# Mutating a minibinder against DCN1-like protein

The target is DCN1-like protein from Boreoeutheria.

Target sequence: MNKLKSSQKDKVQQFMIFTQSSEKTAVSCLFQNDWKLDVATDNFFQNPKLYVRESLKGSLDRKNLEQLYNRYKDPHDENKIGVDGIQQFCDDLALDPASISVLIIAWKFRAATQCEFSKQEFMDSMTELGCDSIAKLKAQITKMEKELKEPG

Starting binder sequence: PPPLFFFGSPRYPRETYPTPREGVEAYLEYLRNHVEEQGPSGDPLIRHAFRNFARYAREAYGEEHREELDRLIAEAERRLEEAMRERRARQ

Co-folded model of the target and the binder:
């Protein structure tokens, strides 16, 4: 990043060489470990997916995502979204049943159980997509629809 | 708008399509429309959707229909793949 000090830029370069990671991952991991290269490198190899996920979390409003989940959660089981919540979710997205968007959502949200999402599945899927609002999710769906129409 | 097998609700398939044949044919027709609309780039997504449907249909129609459903699913998969091949032949 252009906002890094010279000493920090050097640590980012060394981290990237040692871990073969992206610059974004290197900055995130170094930041979380007080810019101590040896500590950050050790933590990266122990938990590489954690540091990628932490970088994504830094760009999302957790409160907004929790409020969104609460809109859809089952009134009798707060740890899942049931049939009625899924219907409301689709309605909020204004999903066209004739559109490929229905299949894209089913693919990206990887529902493990028929007609429900666990809270963790919802939170993980939204985080992976970089979305903490319906508006952001609609934009991602539109982007993915356009990408599907492009050959290869 | 007609109900879809979105997220594979067991209540929706059996309530709307009481027999395995009705359910499988409805979903196959839905997916065939996407085969024509999306071209080859959509084929992996459409195959994924069919496999999700098959898993949910086995659950929704129950064990007493398992053998018939498995035959219908296998036939529907062959028909879906043929639709993909036929579309490619027209390009």

All structures here are predictions, and the binding outcomes are computed from them rather than measured.

## Round 1: E37D and L45V

Introducing E37D and L45V improves predicted binding. In the binder's first helix, E37 has no steady target contact, whereas D37 forms a backbone hydrogen bond with target K149. In the second helix, the smaller V45 keeps leucine's hydrophobic contacts with target L103, I104 and W107 but trades I100 for L148. Elsewhere, binder N52 replaces Y56 in bonding to the backbone of target A111, and binder Y30 loses its bond to target P97. Either mutation could be responsible for the gain, and both are carried forward.

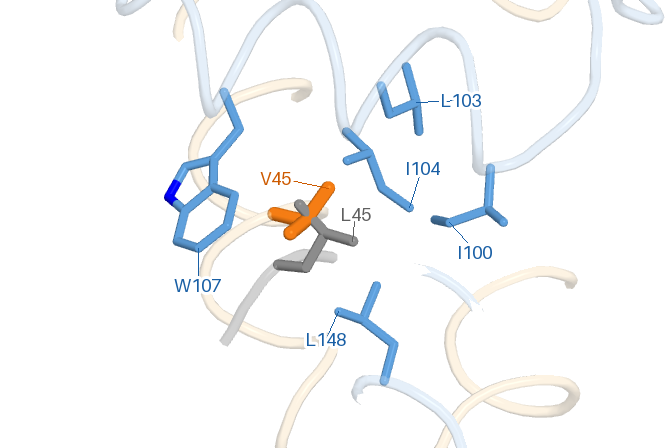
L45V beside target I100, L103, I104, W107 and L148, with the old side chain in gray, the new one in orange and target residues in blue. The close-ups each come from a single predicted structure, whose polar contacts are dashed; the description keeps to bonds found in a majority of the models.

## Round 2: F7L and R11M

Against the best design so far, F7L with R11M is roughly a tie in predicted binding. Both sit in the binder's N-terminal loop. F7, which at this stage only grazes target P97 and A98, becomes a leucine that packs against target I86, I105 and F117. R11 has no steady partner, and M11 just brushes target Q114 and C115. Leucine suits that nonpolar patch, but the added packing brings no clear advantage, and neither mutation is kept.

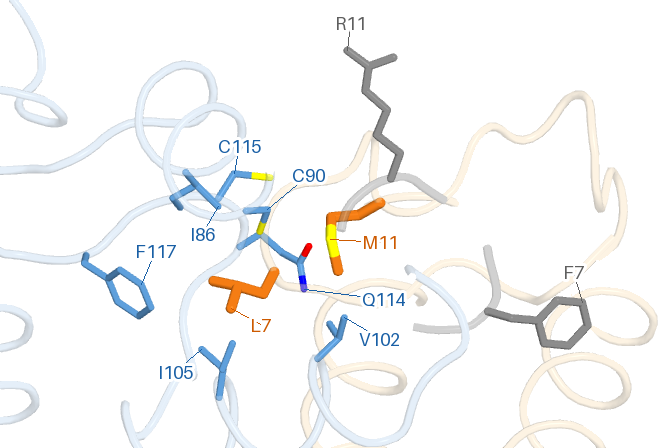
F7L and R11M near target I86, I105, Q114, C115 and F117, with the old binder overlaid on the new pose.

## Round 3: H34Y and F53V

The predicted effect of H34Y and F53V on binding is strongly negative. In the first helix, Y34 retains histidine's hydrogen bond to the backbone of target A98 and its packing on S99 and I100, adding a bond to the I100 backbone and contact with L103. Position 53, in the second helix, has no steady target contact with either side chain. These contacts do not explain the drop, though removing a large aromatic group may weaken the binder's own fold. The pair is discarded.

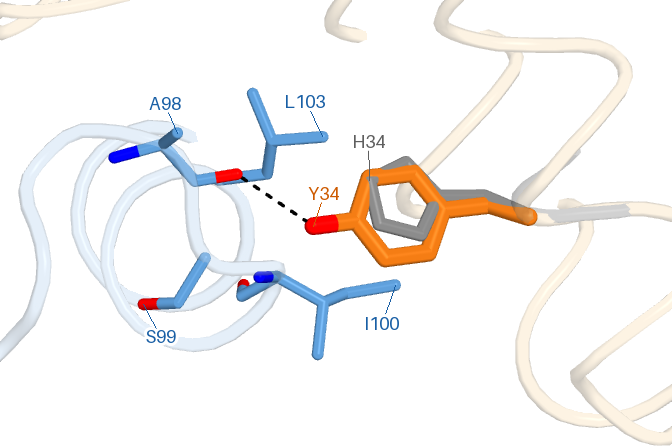
H34Y with target A98, S99, I100 and L103, the old binder overlaid on the new pose.

## Round 4: Y27Q and G39H

With Y27Q and G39H, predicted binding declines. Y27, in the first helix, lightly touches target L103, and glutamine loses that touch. In the loop between the helices, H39 preserves glycine's backbone-to-backbone hydrogen bond with target L148 and adds packing on P151. Binder F7 gains target C90, but binder V45 loses L148. The turn may prefer glycine's flexibility, or Y27 may support the fold. Neither mutation is retained.

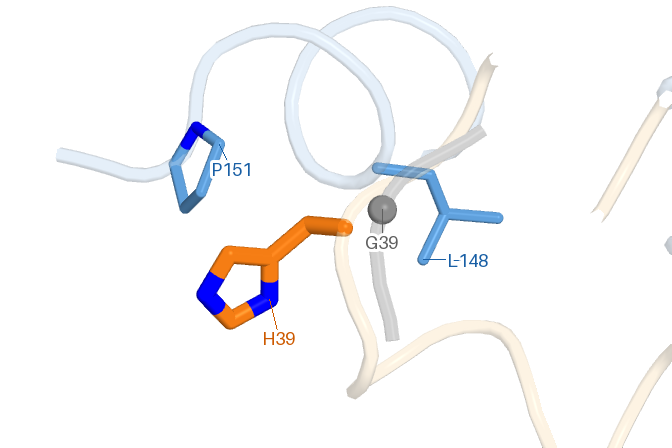
G39H beside target L148 and P151.

## Round 5: L4E and G42W

Compared with the L4E and G42W variant, the best design so far has a large advantage in predicted binding. In the N-terminal loop, glutamate gives up L4's faint contact with target P97. Near the start of the second helix, G42 only skims target L148, whereas tryptophan packs against I100, I104, E145 and L148.

The binder shifts, however. Its S41 gains a bond to the target L148 backbone, but its H34 loses target A98 and S99, and its V45 loses I104. The bulky ring plausibly displaces contacts that were already useful. Both mutations are dropped.

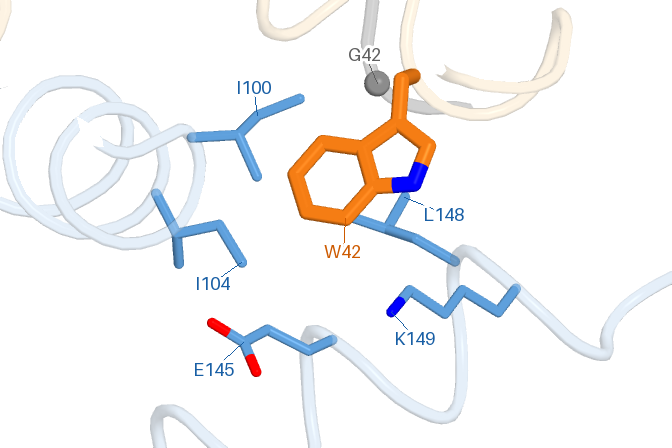
G42W among target I100, I104, E145, L148 and K149.

## Round 6: P10V and L31Y

P10V and L31Y have a negative effect on predicted binding. At loop position 10, a glancing contact with target V83 becomes one with C115. In the first helix, tyrosine loses L31's light touch on target L103. The larger change is indirect: binder H34 loses its hold on target A98, S99 and I100, although binder P44 gains W107. Tyrosine may disturb how the first helix sits. The pair is set aside.

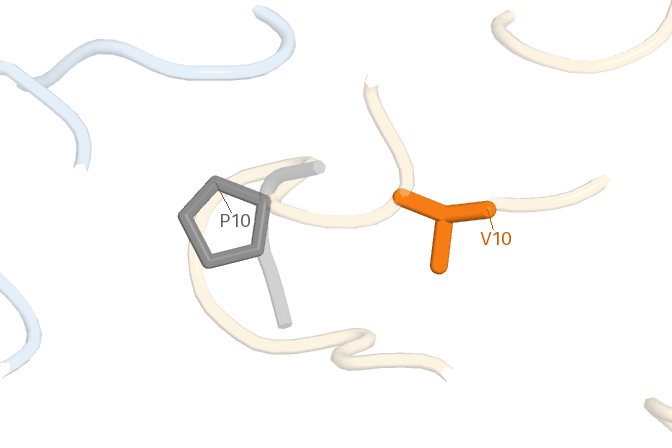
P10V, with the old binder overlaid on the new pose and no target residue close enough to draw.

## Round 7: H34Y and R55D

Introduce H34Y with R55D, and predicted binding improves. Y34 hydrogen-bonds to the backbones of target A98 and I100, where histidine bonds only to A98, and keeps its packing on I100 but not S99. In the second helix, D55 gives up arginine's bond to the target A112 backbone and has no steady partner. Binder F7 gains target C115 and binder H48 gains A111, while binder V45 loses L148.

Both mutations are carried forward. Because Y34 appears here too, F53V becomes the likelier cause of the drop in round 3, though H34Y is never tested alone.

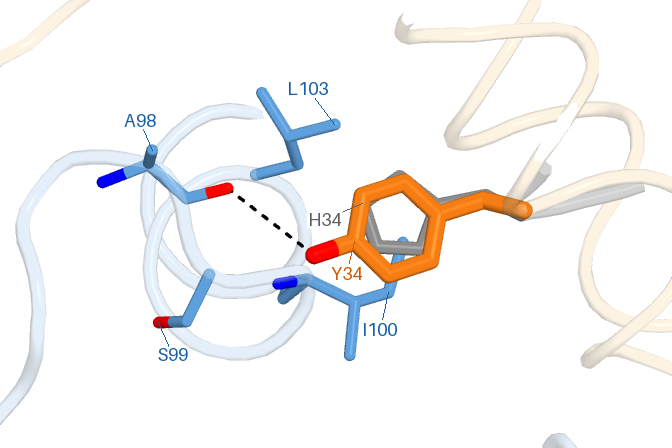
H34Y beside target A98, S99, I100 and L103.

## Round 8: A49S and N52D

Predicted binding strongly favors the best design so far over A49S with N52D. Both positions lie in the second helix. S49 still packs on target L103, but brings a polar hydroxyl to a hydrophobic contact. N52 hydrogen-bonds to the backbone of target A111, which D52 scarcely reaches. Asparagine can donate a hydrogen bond to a backbone carbonyl and charged aspartate cannot, which may explain the lost bond. Binder Y30 also loses target A98, and new packing by binder F7 and Y34 does not compensate. Neither mutation is kept.

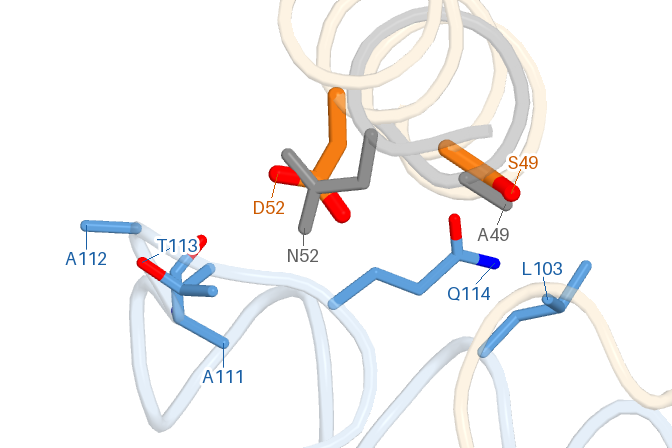
N52D and A49S with target L103, A111, A112, T113 and Q114.

## Round 9: F7I and Y30H

The computed effect of F7I and Y30H on binding is negative. F7 now packs against target I86, V102, A106, C115 and F117, of which isoleucine retains only V102. In the first helix, Y30 bonds to the target A98 backbone and packs on A98 and L103, while the shorter histidine makes no steady contact. Binder Y34 picks up target S99 and L103, but either of the losses could account for the decline. The pair is discarded.

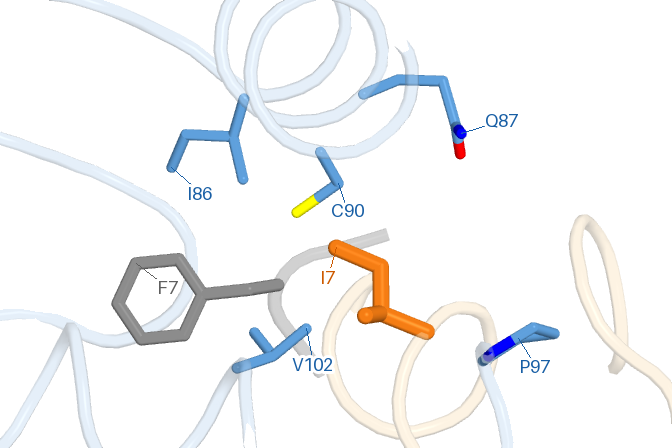
F7I near target I86, Q87, C90, P97 and V102, with the old binder overlaid on the new pose.

## Round 10: P2L and F6S

Introducing P2L and F6S lowers predicted binding. Both are in the N-terminal loop, where position 2 has no steady target contact before or after. F6 packs on target P97, while serine instead makes a backbone hydrogen bond with target Q114, and neighboring binder F7 loses target C115. The new bond may be a poor exchange for nonpolar packing, although losing a proline could also loosen the loop. Both mutations are dropped.

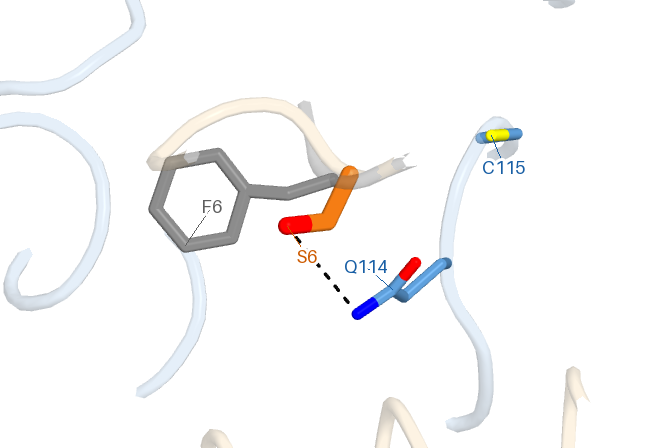
F6S beside target Q114 and C115, with the old binder overlaid on the new pose.

## Round 11: P44Y and H48V

Against P44Y with H48V, the best design so far wins by a wide margin in predicted binding. In the second helix, P44 packs on target W107, while H48 packs on A106, W107 and A111 and bonds to the A111 backbone. The variant cannot be placed reliably on the target, so its contacts are unknown. Valine lacks histidine's ring and hydrogen-bonding side chain, and tyrosine may crowd target W107, but these remain inferences. Neither mutation is retained.

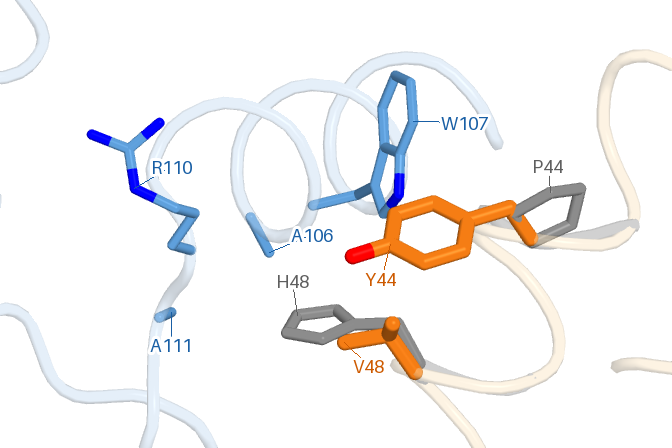
H48V and P44Y near target A106, W107, R110 and A111, with the variant overlaid on the earlier design's pose.

## Round 12: F6T and S41Y

The effect of F6T and S41Y on predicted binding is about neutral. Threonine replaces F6's packing on target P97 with light touches on P97, Q114 and C115. Early in the second helix, Y41 keeps serine's contact with target L148 and exchanges a bond to the E150 backbone for packing on G152. Either both changes are tolerated or they offset each other, so phenylalanine at position 6 does not appear indispensable. The best design so far stands.

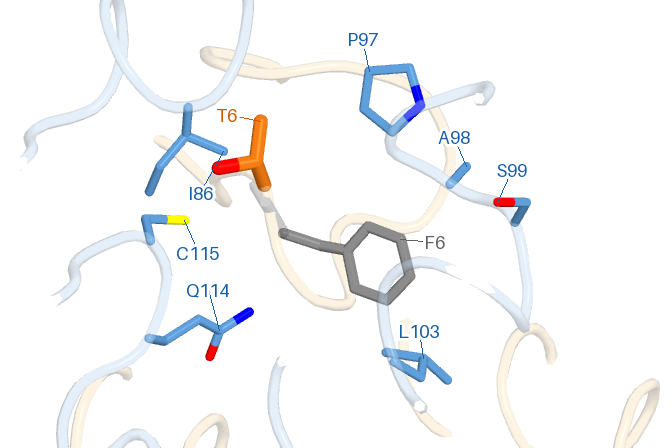
F6T with nearby target residues including P97, Q114 and C115.

## Round 13: R11V and Y30M

Introduce R11V and Y30M, and binding is predicted to weaken. Loop residue R11 now packs on target V83 and forms a salt bridge with D84, both of which valine loses. The neutral result with R11M in round 2 came when arginine had no such partners. M30, like H30 before it, loses tyrosine's contacts with target A98 and L103, suggesting that this site needs the long ring and its hydroxyl. Extra packing by binder F7 and Y34 does not make up the difference, and the pair is discarded.

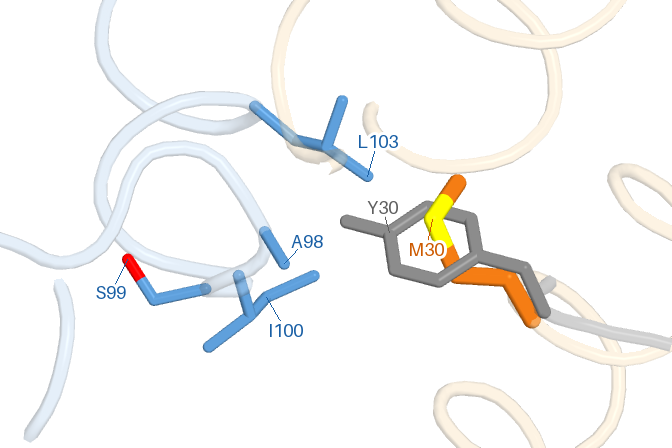
Y30M beside target A98, S99, I100 and L103.

## Round 14: P10Y and P44I

Set against P10Y with P44I, the best design so far comes out ahead in predicted binding. Neither P10 nor Y10 steadily touches the target, and I44 packs on target W107 as proline does. Binder Q38 even gains target K149, and binder V45 regains L148, so the contacts leave the decline unexplained. Both variants that replace P10 fare worse, hinting that proline helps shape the loop. Neither mutation is kept.

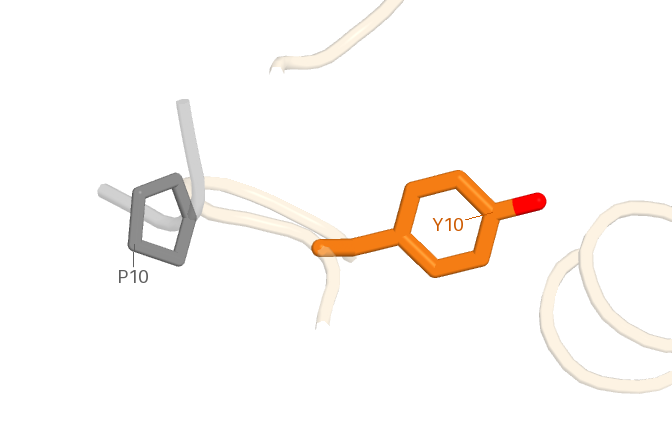
P10Y, with the old binder overlaid on the new pose and no target residue within drawing range.

## Round 15: Q38M and P44G

The predicted effect of Q38M and P44G on binding is positive. In the loop between the helices, Q38 packs on target I100, and methionine extends this to L148 and K149. Its flexible, nonpolar side chain suits these largely aliphatic neighbors. G44 only brushes target W107, where proline packs against it. Binder G39 regains its backbone bond with target L148, while binder S41 loses its packing there. Methionine's reach and glycine's freedom may both help the turn settle, and both mutations are carried forward.

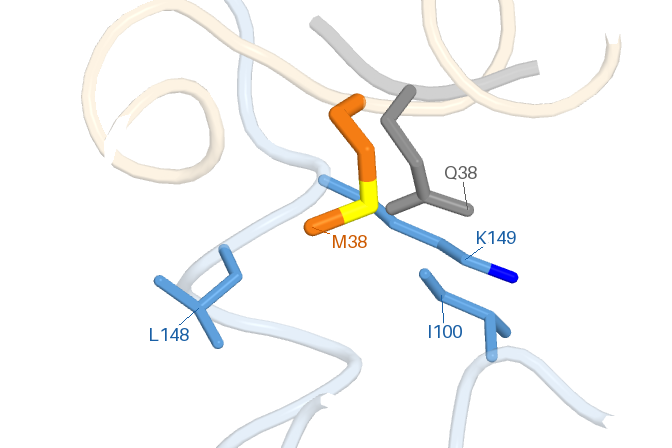
Q38M with target I100, L148 and K149.

## The final design

The best design overall carries H34Y, E37D, Q38M, P44G, L45V and R55D. Its interface is modelled with confidence, and it is predicted to bind far better than the starting design.

Final binder sequence: PPPLFFFGSPRYPRETYPTPREGVEAYLEYLRNYVEDMGPSGDGVIRHAFRNFADYAREAYGEEHREELDRLIAEAERRLEEAMRERRARQ

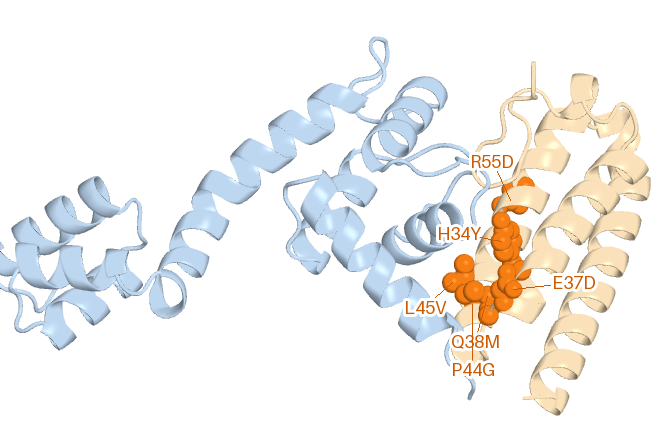
The final complex, with the target in pale blue, the binder in pale orange and side chains that differ from the start as orange spheres.

## What this target wants from a binder

The predictions favor hydrophobic coverage edged with hydrogen bonds to the target's backbone, although paired mutations make each position's share uncertain. In the binder's N-terminal loop, F7 covers target I86, V102, A106 and F117, F6 packs nearby, and positively charged R11 pairs with target D84. From the first helix, tyrosines at 30 and 34 cover target A98, L103 and I100. In the turn, flexible M38 and the backbone of G39 engage target L148. Along the second helix, compact, nonpolar V45 and A49 meet target L103, with V45 also reaching I104 and W107. H48 packs on target W107 and, like N52, offers a hydrogen bond to the A111 backbone.

The predictions disfavor variants that add bulk at binder position 42 or 44, replace Y30 or H48, or put a hydroxyl at 49 together with a negative charge at 52. They also suggest preserving P10 and F53, which may support the binder's shape despite having little or no contact with the target.